Designing a minibinder against a Paenibacillus FeS cluster biogenesis protein

The target is an FeS cluster biogenesis domain-containing protein from Paenibacillus, possibly just one domain of it, and the binder is a 72-residue miniprotein. All structures and binding outcomes here come from computer prediction, not from measurement.

Target sequence: MRIEVRDAAERAIINRLGGSGFTLKLVYDSEGCGCAVSGVPQIWVIDPIEPSADNPAAALSPVLILYEKRQEVFFEEQMRLDYDTEKKAFQLKSDQQIYNAGITLLDKRSAAGERR

Starting design: QARRRSVPVLRRDRDGRRFRRGPIEGPAVEFTVMYRDGSLVTPRNLSKETAERIVRAAEKYDIVAIRAEYEQ

Predicted starting complex, target first:
């Protein structure tokens, strides 16, 4: 599974988070207690960690994006992360479908999450 | 009133460890996926092809049940 980070998305990530001190993670939230949960993937900002068997990398450059191995079946092999400057939101999509067009980065970092 | 039809597309056979797989009929309102540990993920906006791939690969990912909801 691979995610191409488009230039606009790279710039938006750097502008918001800087060039270091974070890892991104693509997640379907499995704690949805409501039956009306949107069922769309989110992107979490977490403390830096390395890829692992349980959390492999979907992107190594320009930023690290991890995912859960058991969730890879929900995604296509080739996807793109883009950024809509008018909506100020990221878009995860492929040639065949849009996974989420309204992604905002959810900051889960312990030290930098001063607004938790 | 919108009517929804829920179809099991993967379920455990009563006789043992074998799973029974049903066909994907087309676009669905929701796909509810249950892992062996009981956790649920309900992805939306999946293509028919992706849904079919999930059903085929379910044992590899410890998925034990899948239900598709269709609108009539």
């Amino acid at each position: 599974m691979r995610i191409e980070v488009r230039d606009a998305a790279e710039r938006a990530i750097i502008n918001r988070l800087g060039g270091s001190g974070f890892t991104l993670k693509l997640v379907y939230d499995s704690e949805g207690c409501g039956c009306a949960v949107s069922g769309v993937p989110q992107i979490w900002v977490i403390d830096p960690i390395e890829p692992s068997a349980d959390n492999p990398a979907a992107a190594l450059s320009p930023v690290l994006i991890l995912y859960e191995k058991r969730q890879e079946v929900f995604f296509e092999e080739q996807m793109r992360l883009d950024y809509d400057t008018e909506k100020k939101a990221f878009q995860l999509k492929s040639d065949q479908q849009i996974y989420n067009a309204g992604i905002t980065l959810l900051d889960k970092r312990s030290a930098a999450g001063e607004r938790r | 009133q919108a009517r929804r039809r829920s179809v099991p597309v993967l379920r455990r056979d009563r006789d043992g460890r074998r799973f029974r797989r049903g066909p994907i009929e087309g676009p669905a309102v929701e796909f509810t996926v249950m892992y062996r540990d009981g956790s649920l993920v309900t992805p939306r906006n999946l293509s028919k092809e992706t849904a079919e791939r999930i059903v085929r690969a379910a044992e590899k990912y410890d998925i034990v049940a899948i239900r598709a909801e269709y609108e009539q």

The starting design sits against a short target helix and its neighbouring loops. Binder strand 3 brings Val33 and Tyr35 to target Phe74, and Tyr35 also lies against target Arg70, hydrogen bonding to its backbone. Binder Asp37 forms a salt bridge with that arginine, and Ser39 hydrogen bonds to it. On strand 4, Val41 and Pro43 rest against target Tyr28 and Phe74, while Arg44 pairs backbone to backbone with target Gly39.

The backbones of binder Asn45 and Ser47 hydrogen bond to target Gln97. From binder helix 1, Arg53 reaches the backbone of target Phe75, Ile54 meets target Val73 and Phe74, and Tyr61 covers target Arg70, Glu72 and Val73, hydrogen bonding to the glutamate.

Each step makes replacements in the binder and compares the result with the current lead, initially the starting design.

Step 1. What happens with Asp37 to Asn in a loop and Val41 to Ala on strand 4?

Prediction: The design is predicted to bind worse. Neutral Asn37 gives up the salt bridge to target Arg70. The smaller Ala41 keeps target Phe74 but loses Tyr28, and binder Tyr35 also slips off Phe74. Lost charge pairing and thinner packing could both contribute.

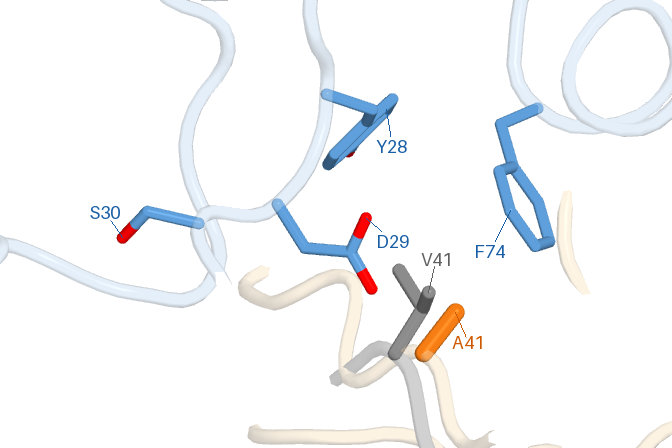
Val41 to Ala beside target Tyr28 and Phe74, with the old side chain gray, the new one orange and target residues blue. Throughout, dashed lines are the polar contacts of just the one model drawn; the text counts only contacts that most of the models share.

Step 2. How does the design fare with Glu30 to Ile on strand 3 and Tyr61 to Val on helix 1?

Prediction: Predicted binding is reduced. Binder position 30 has no lasting target contact either way. Val61 retains only target Val73, lacking the ring that spanned Arg70 and Glu72 and the hydroxyl for a hydrogen bond, so it is the likelier cause.

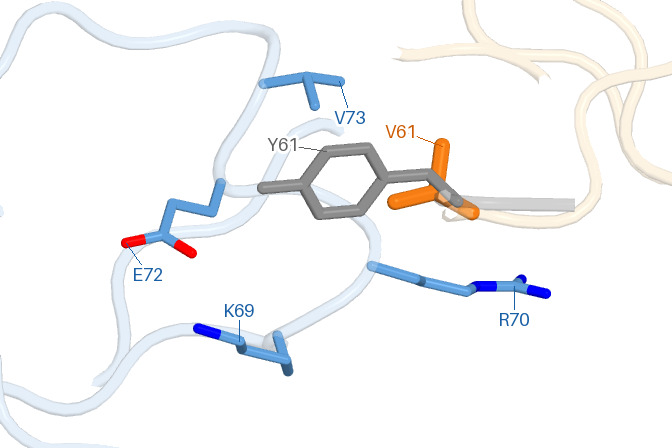
Tyr61 to Val with target Arg70, Glu72 and Val73.

Step 3. What follows from Val33 to Gln on strand 3 and Thr50 to Ser on helix 1?

Prediction: The modelled interaction gets much weaker, and the binder cannot be placed reliably. Val33 lay against target Phe74, while Thr50 only grazed the target. A polar glutamine plausibly suits that aromatic surface poorly, though there are no dependable new contacts to confirm this.

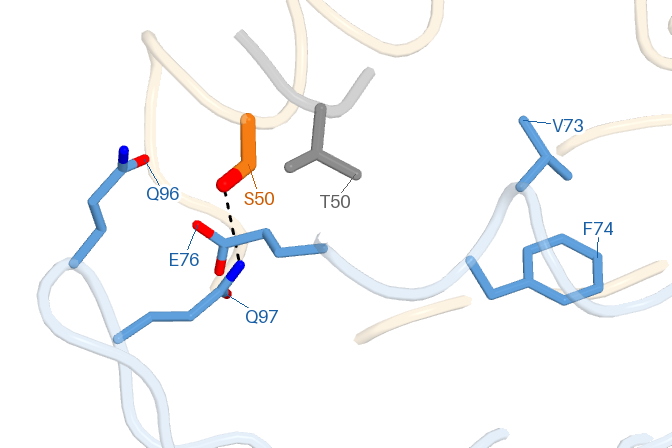
Thr50 to Ser near target Phe74, Glu76 and Gln97.

Step 4. What is the effect of Arg44 to Lys on strand 4 and Ile63 to Val in a loop?

Prediction: The pair is predicted to impair binding. Lys44 preserves the backbone pairing and packing with target Gly39, and Val63 loses just a faint touch on target Val73. These small differences do not clearly explain the outcome.

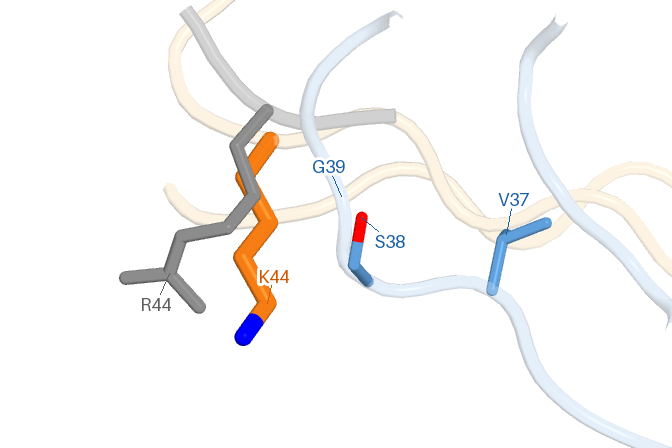
Arg44 to Lys beside target Val37, Ser38 and Gly39.

Step 5. What about Ser39 to Met on strand 4 and Arg53 to Phe on helix 1?

Prediction: Predicted binding is essentially unchanged. Met39 trades a hydrogen bond to target Arg70 for packing against target Ser30 and Arg70. Phe53 trades the bond to the target Phe75 backbone for contact with Val73. New packing may offset the lost polar bonds. The starting design remains the current lead.

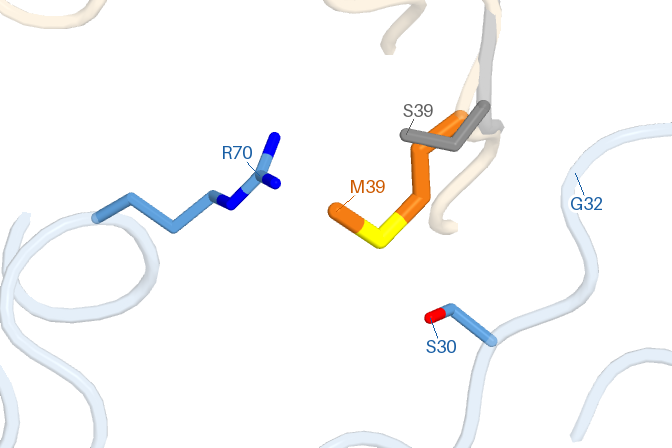
Ser39 to Met with target Ser30 and Arg70.

Step 6. How do Pro43 to Leu on strand 4 and Thr50 to Met on helix 1 affect the design?

Prediction: Predicted binding is improved. Leu43 meets target Tyr28 and Phe74, as proline did, with a larger hydrophobic side chain and a backbone generally better suited to a strand. Met50 adds light contact with target Val73 and Phe75 to threonine's brushes with Phe74, Glu76 and Gln97. Either could help, and both carry forward in the current lead.

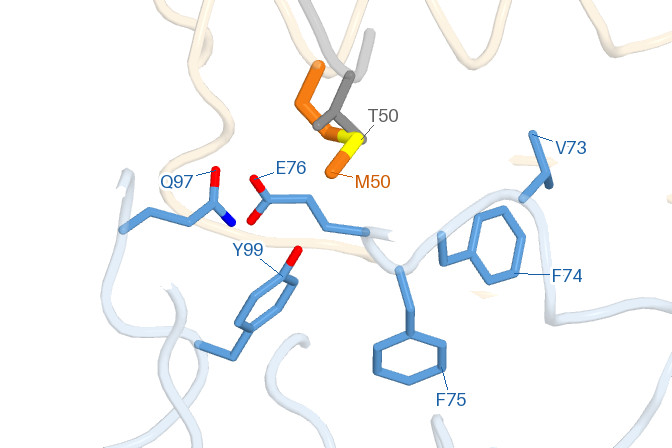
Thr50 to Met among target Val73, Phe74, Phe75, Glu76 and Gln97.

Step 7. What comes of Val33 to Phe on strand 3 with Tyr61 to Leu on helix 1?

Prediction: This version is predicted to bind far worse. Phe33 still contacts target Phe74, though its bulk may fit poorly. Leu61, like valine earlier, holds only target Val73 and loses Arg70 and Glu72, suggesting that hydrophobicity alone cannot stand in for tyrosine.

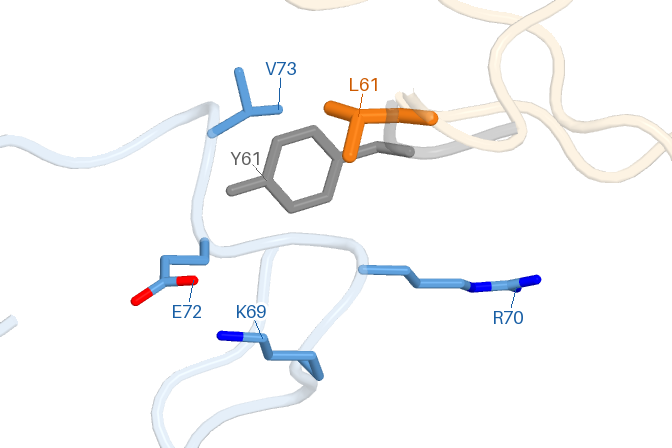
Tyr61 to Leu with target Arg70, Glu72 and Val73.

Step 8. What happens with Tyr35 to Gln on strand 3 and Leu40 to Glu on strand 4?

Prediction: The modelled interaction gets weaker. Gln35 keeps the backbone bond to target Arg70 and adds one to its side chain, but leaves target Phe74, while binder Ser39 loses its bond to Arg70. Glu40 only skims the loop around target Ser30, which leucine also brushed. The new hydrogen bond apparently cannot make up for the losses.

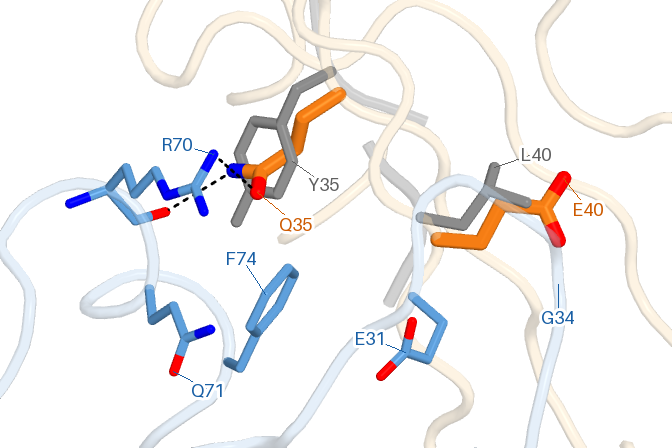
Tyr35 to Gln and Leu40 to Glu with target Glu31, Arg70 and Phe74.

Step 9. How does the design respond to Val33 to Ile on strand 3 and Arg53 to Leu on helix 1?

Prediction: Predicted binding is sharply reduced. Ile33 stays against target Phe74. In the current lead Arg53 merely grazes target Val73, Phe75 and Glu76, and leucine grazes Val73 alone. The contacts explain little, but since arginine was also replaced in step 5 without overall cost, crowding at position 33 is a reasonable suspicion.

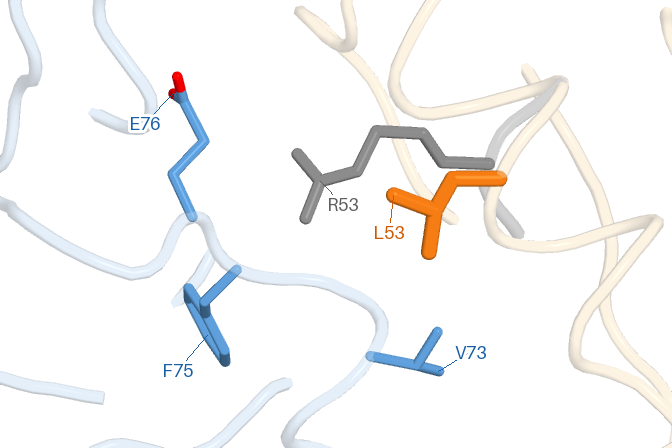
Arg53 to Leu near target Val73, Phe75 and Glu76.

Step 10. What follows from Asn45 to Asp in a loop and Glu49 to Arg on helix 1?

Prediction: The design is predicted to bind better. By now Asn45 has no stable target contact, and aspartate makes none. Glu49 also had none, but Arg49 forms a salt bridge with target Glu76. Offering a positive charge to this acidic residue is the likely gain, although it is not tested alone. The current lead takes both replacements.

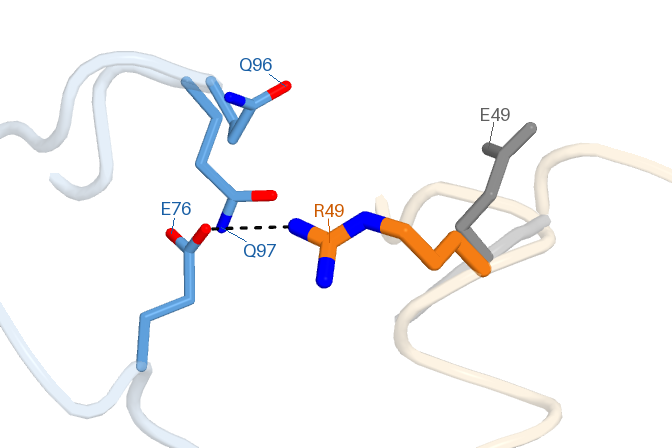
Glu49 to Arg with target Glu76, Gln96 and Gln97.

Step 11. What is the effect of Val33 to Ile on strand 3 and Leu43 to His on strand 4?

Prediction: The modelled interaction gets far weaker, with no trustworthy placement of the binder. Both original residues rested on target Phe74, and Leu43 also on Tyr28. A more polar histidine may suit these rings poorly, but Ile33 accompanied a large drop before, so the cause is unresolved.

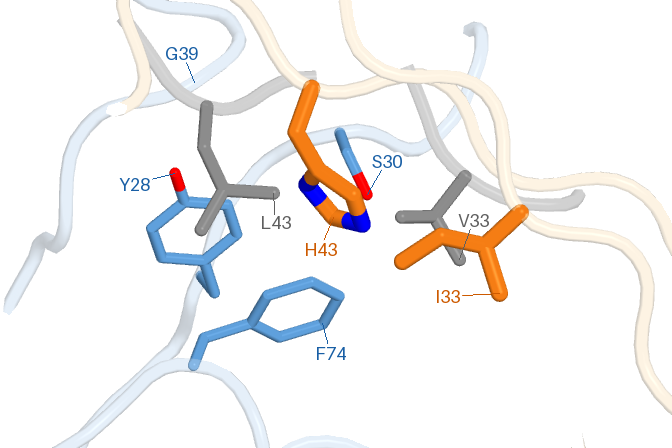
Leu43 to His and Val33 to Ile with target Tyr28 and Phe74.

Step 12. What about Val41 to Ser and Thr42 to Phe, neighbours on strand 4?

Prediction: These are predicted to impair binding greatly. Ser41, like alanine, keeps target Phe74 but loses Tyr28, and it puts a hydroxyl in a hydrophobic spot. Phe42 touches the target only lightly, as threonine did, brushing Ser30 instead of Val37, so its large ring seems to offer little in return.

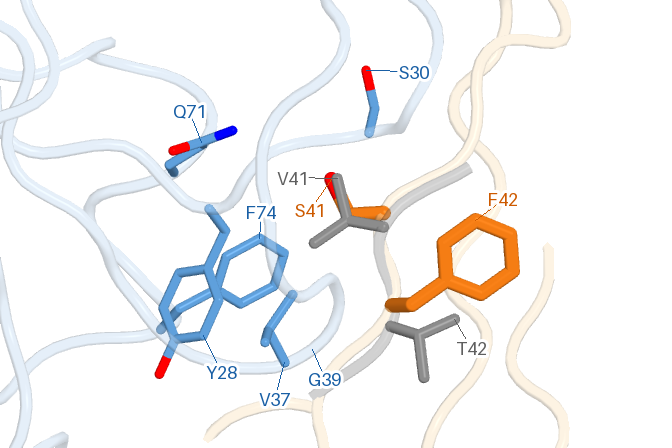
Thr42 to Phe and Val41 to Ser with target Tyr28, Ser30, Val37 and Phe74.

Step 13. How do Val33 to Leu on strand 3 and Ile54 to Asp on helix 1 fare?

Prediction: Predicted binding is greatly reduced, and no reliable binding arrangement emerges. Val33 contacted target Phe74, and Ile54 covered both Val73 and Phe74. Burying a charge there would probably be costly, and leucine may also disturb the fit.

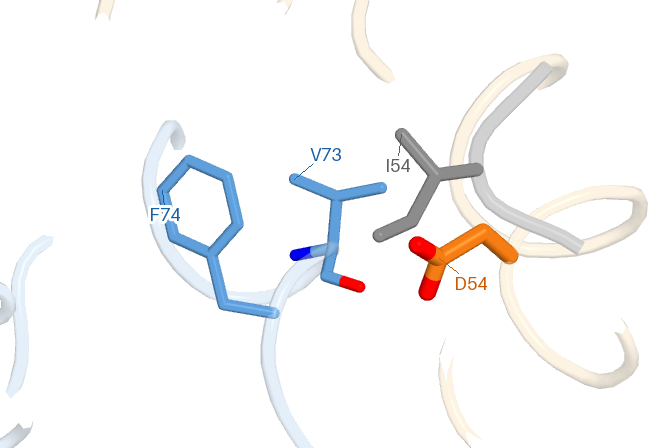
Ile54 to Asp beside target Val73 and Phe74.

Step 14. What happens with Arg49 to Lys and Ile54 to Leu, both on helix 1?

Prediction: The design is predicted to bind much worse. Lys49 remains positive but does not hold the salt bridge to target Glu76, perhaps for want of arginine's reach and broad charged tip. Leu54 still meets target Val73 and Phe74, though its different branching may matter. Binder Thr42 gains packing against target Gly39, evidently too little to compensate.

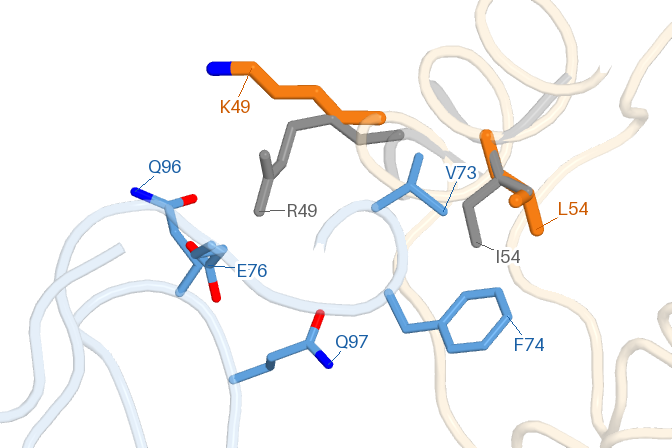
Ile54 to Leu and Arg49 to Lys with target Val73, Phe74 and Glu76.

Step 15. What comes of Val41 to Glu and Thr42 to Asn on strand 4?

Prediction: Predicted binding is reduced. Glu41 keeps target Phe74 and hydrogen bonds to Ser30 and Gln71, but loses Tyr28 and approaches the like charge of target Glu68. Asn42 brushes only target Gly39. Binder Tyr35 also leaves target Phe74, and Tyr61 leaves Arg70. Repulsion and lost packing probably outweigh the new bonds.

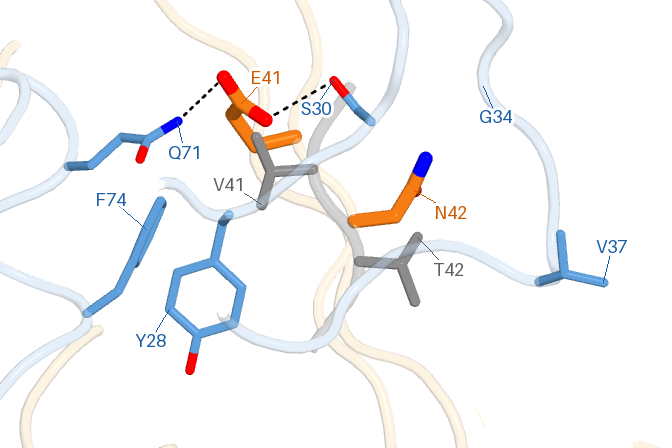
Val41 to Glu and Thr42 to Asn with target Tyr28, Ser30, Gln71 and Phe74.

Step 16. How does the design respond to Glu30 to Pro on strand 3 and Thr42 to Ala on strand 4?

Prediction: The modelled interaction gets much weaker. Position 30 still makes no lasting contact, and Ala42 loses only a light touch on target Val37. Contacts hardly account for this. Proline can disrupt a strand and alanine favors strands less than threonine, so the binder's own sheet may suffer.

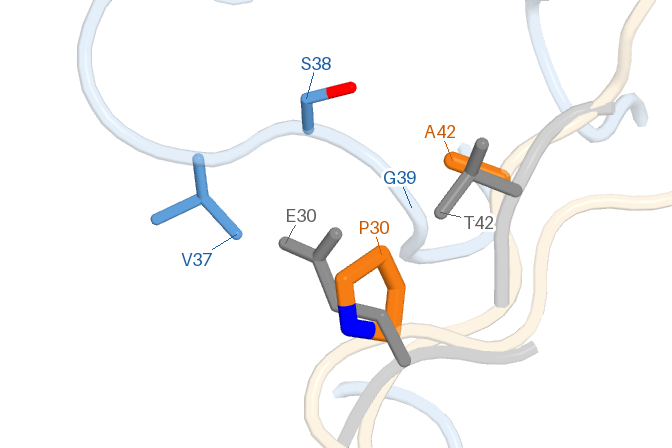
Thr42 to Ala and Glu30 to Pro with target Val37, Ser38 and Gly39.

Step 17. What follows from Val41 to Ala on strand 4 and Tyr61 to Arg on helix 1?

Prediction: The pair is predicted to impair binding severely, and the binder shifts on the target. Ala41 keeps target Phe74 but swaps Tyr28 for Arg70. Arg61 lies against target Glu72 and Val73 and forms salt bridges with Glu72 and Glu77, but loses Arg70 and nears positive Lys69. Binder Leu40 and Arg53 gain contacts, while Asp37 loses its salt bridge, Tyr35 leaves target Phe74 and Arg44 loses packing on target Gly39. The new charge pairs seem a poor exchange for the original fit.

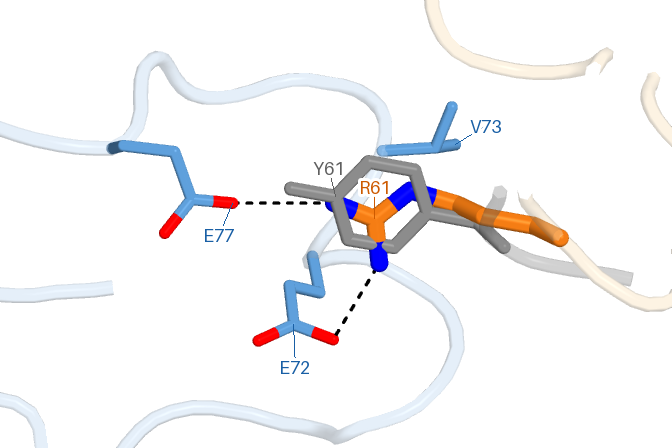
Tyr61 to Arg with target Glu72, Val73 and Glu77, the old binder overlaid on the new pose.

The best design overall comes from step 10 and carries Pro43 to Leu, Asn45 to Asp, Glu49 to Arg and Thr50 to Met. It is predicted to bind far better than the start, with a confidently modelled interface. In this model Met50 settles against target Phe75 and Glu76, while Arg53 bonds to the backbones of target Val73 and Phe75 and forms a salt bridge with Glu77.

Final design: QARRRSVPVLRRDRDGRRFRRGPIEGPAVEFTVMYRDGSLVTLRDLSKRMAERIVRAAEKYDIVAIRAEYEQ

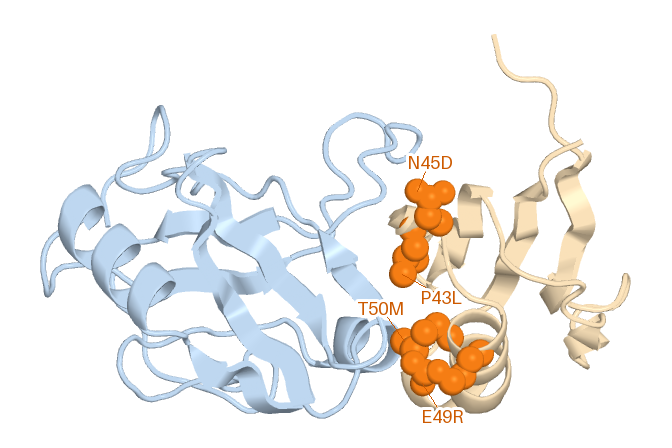
The whole final complex, with the target pale blue, the binder pale orange and side chains that differ from the start as orange spheres.

What does this target want from a binder? Because replacements come in pairs, individual preferences are inferred. The predictions favor closely fitted hydrophobic side chains around target Tyr28, Val73 and Phe74: binder Val33, Val41, Leu43 and Ile54, with Met50 alongside. Every design replacing Val33 has much weaker predicted binding, and every replacement of Val41 loses target Tyr28.

The predictions also favor tyrosines at binder positions 35 and 61, combining broad packing with hydrogen bonds. Asp37 complements target Arg70, Arg49 complements target Glu76, and the backbone of Arg44 pairs with target Gly39. Binder positions 39 and 53 appear more flexible, accepting methionine and phenylalanine together.

They disfavor polar or charged groups in the hydrophobic patch, extra bulk at position 33, like charges near target Glu68 or Lys69, and changes that may unsettle the binder's strands. Even conservative swaps, such as lysine for arginine or leucine for isoleucine, appear in designs predicted to bind worse.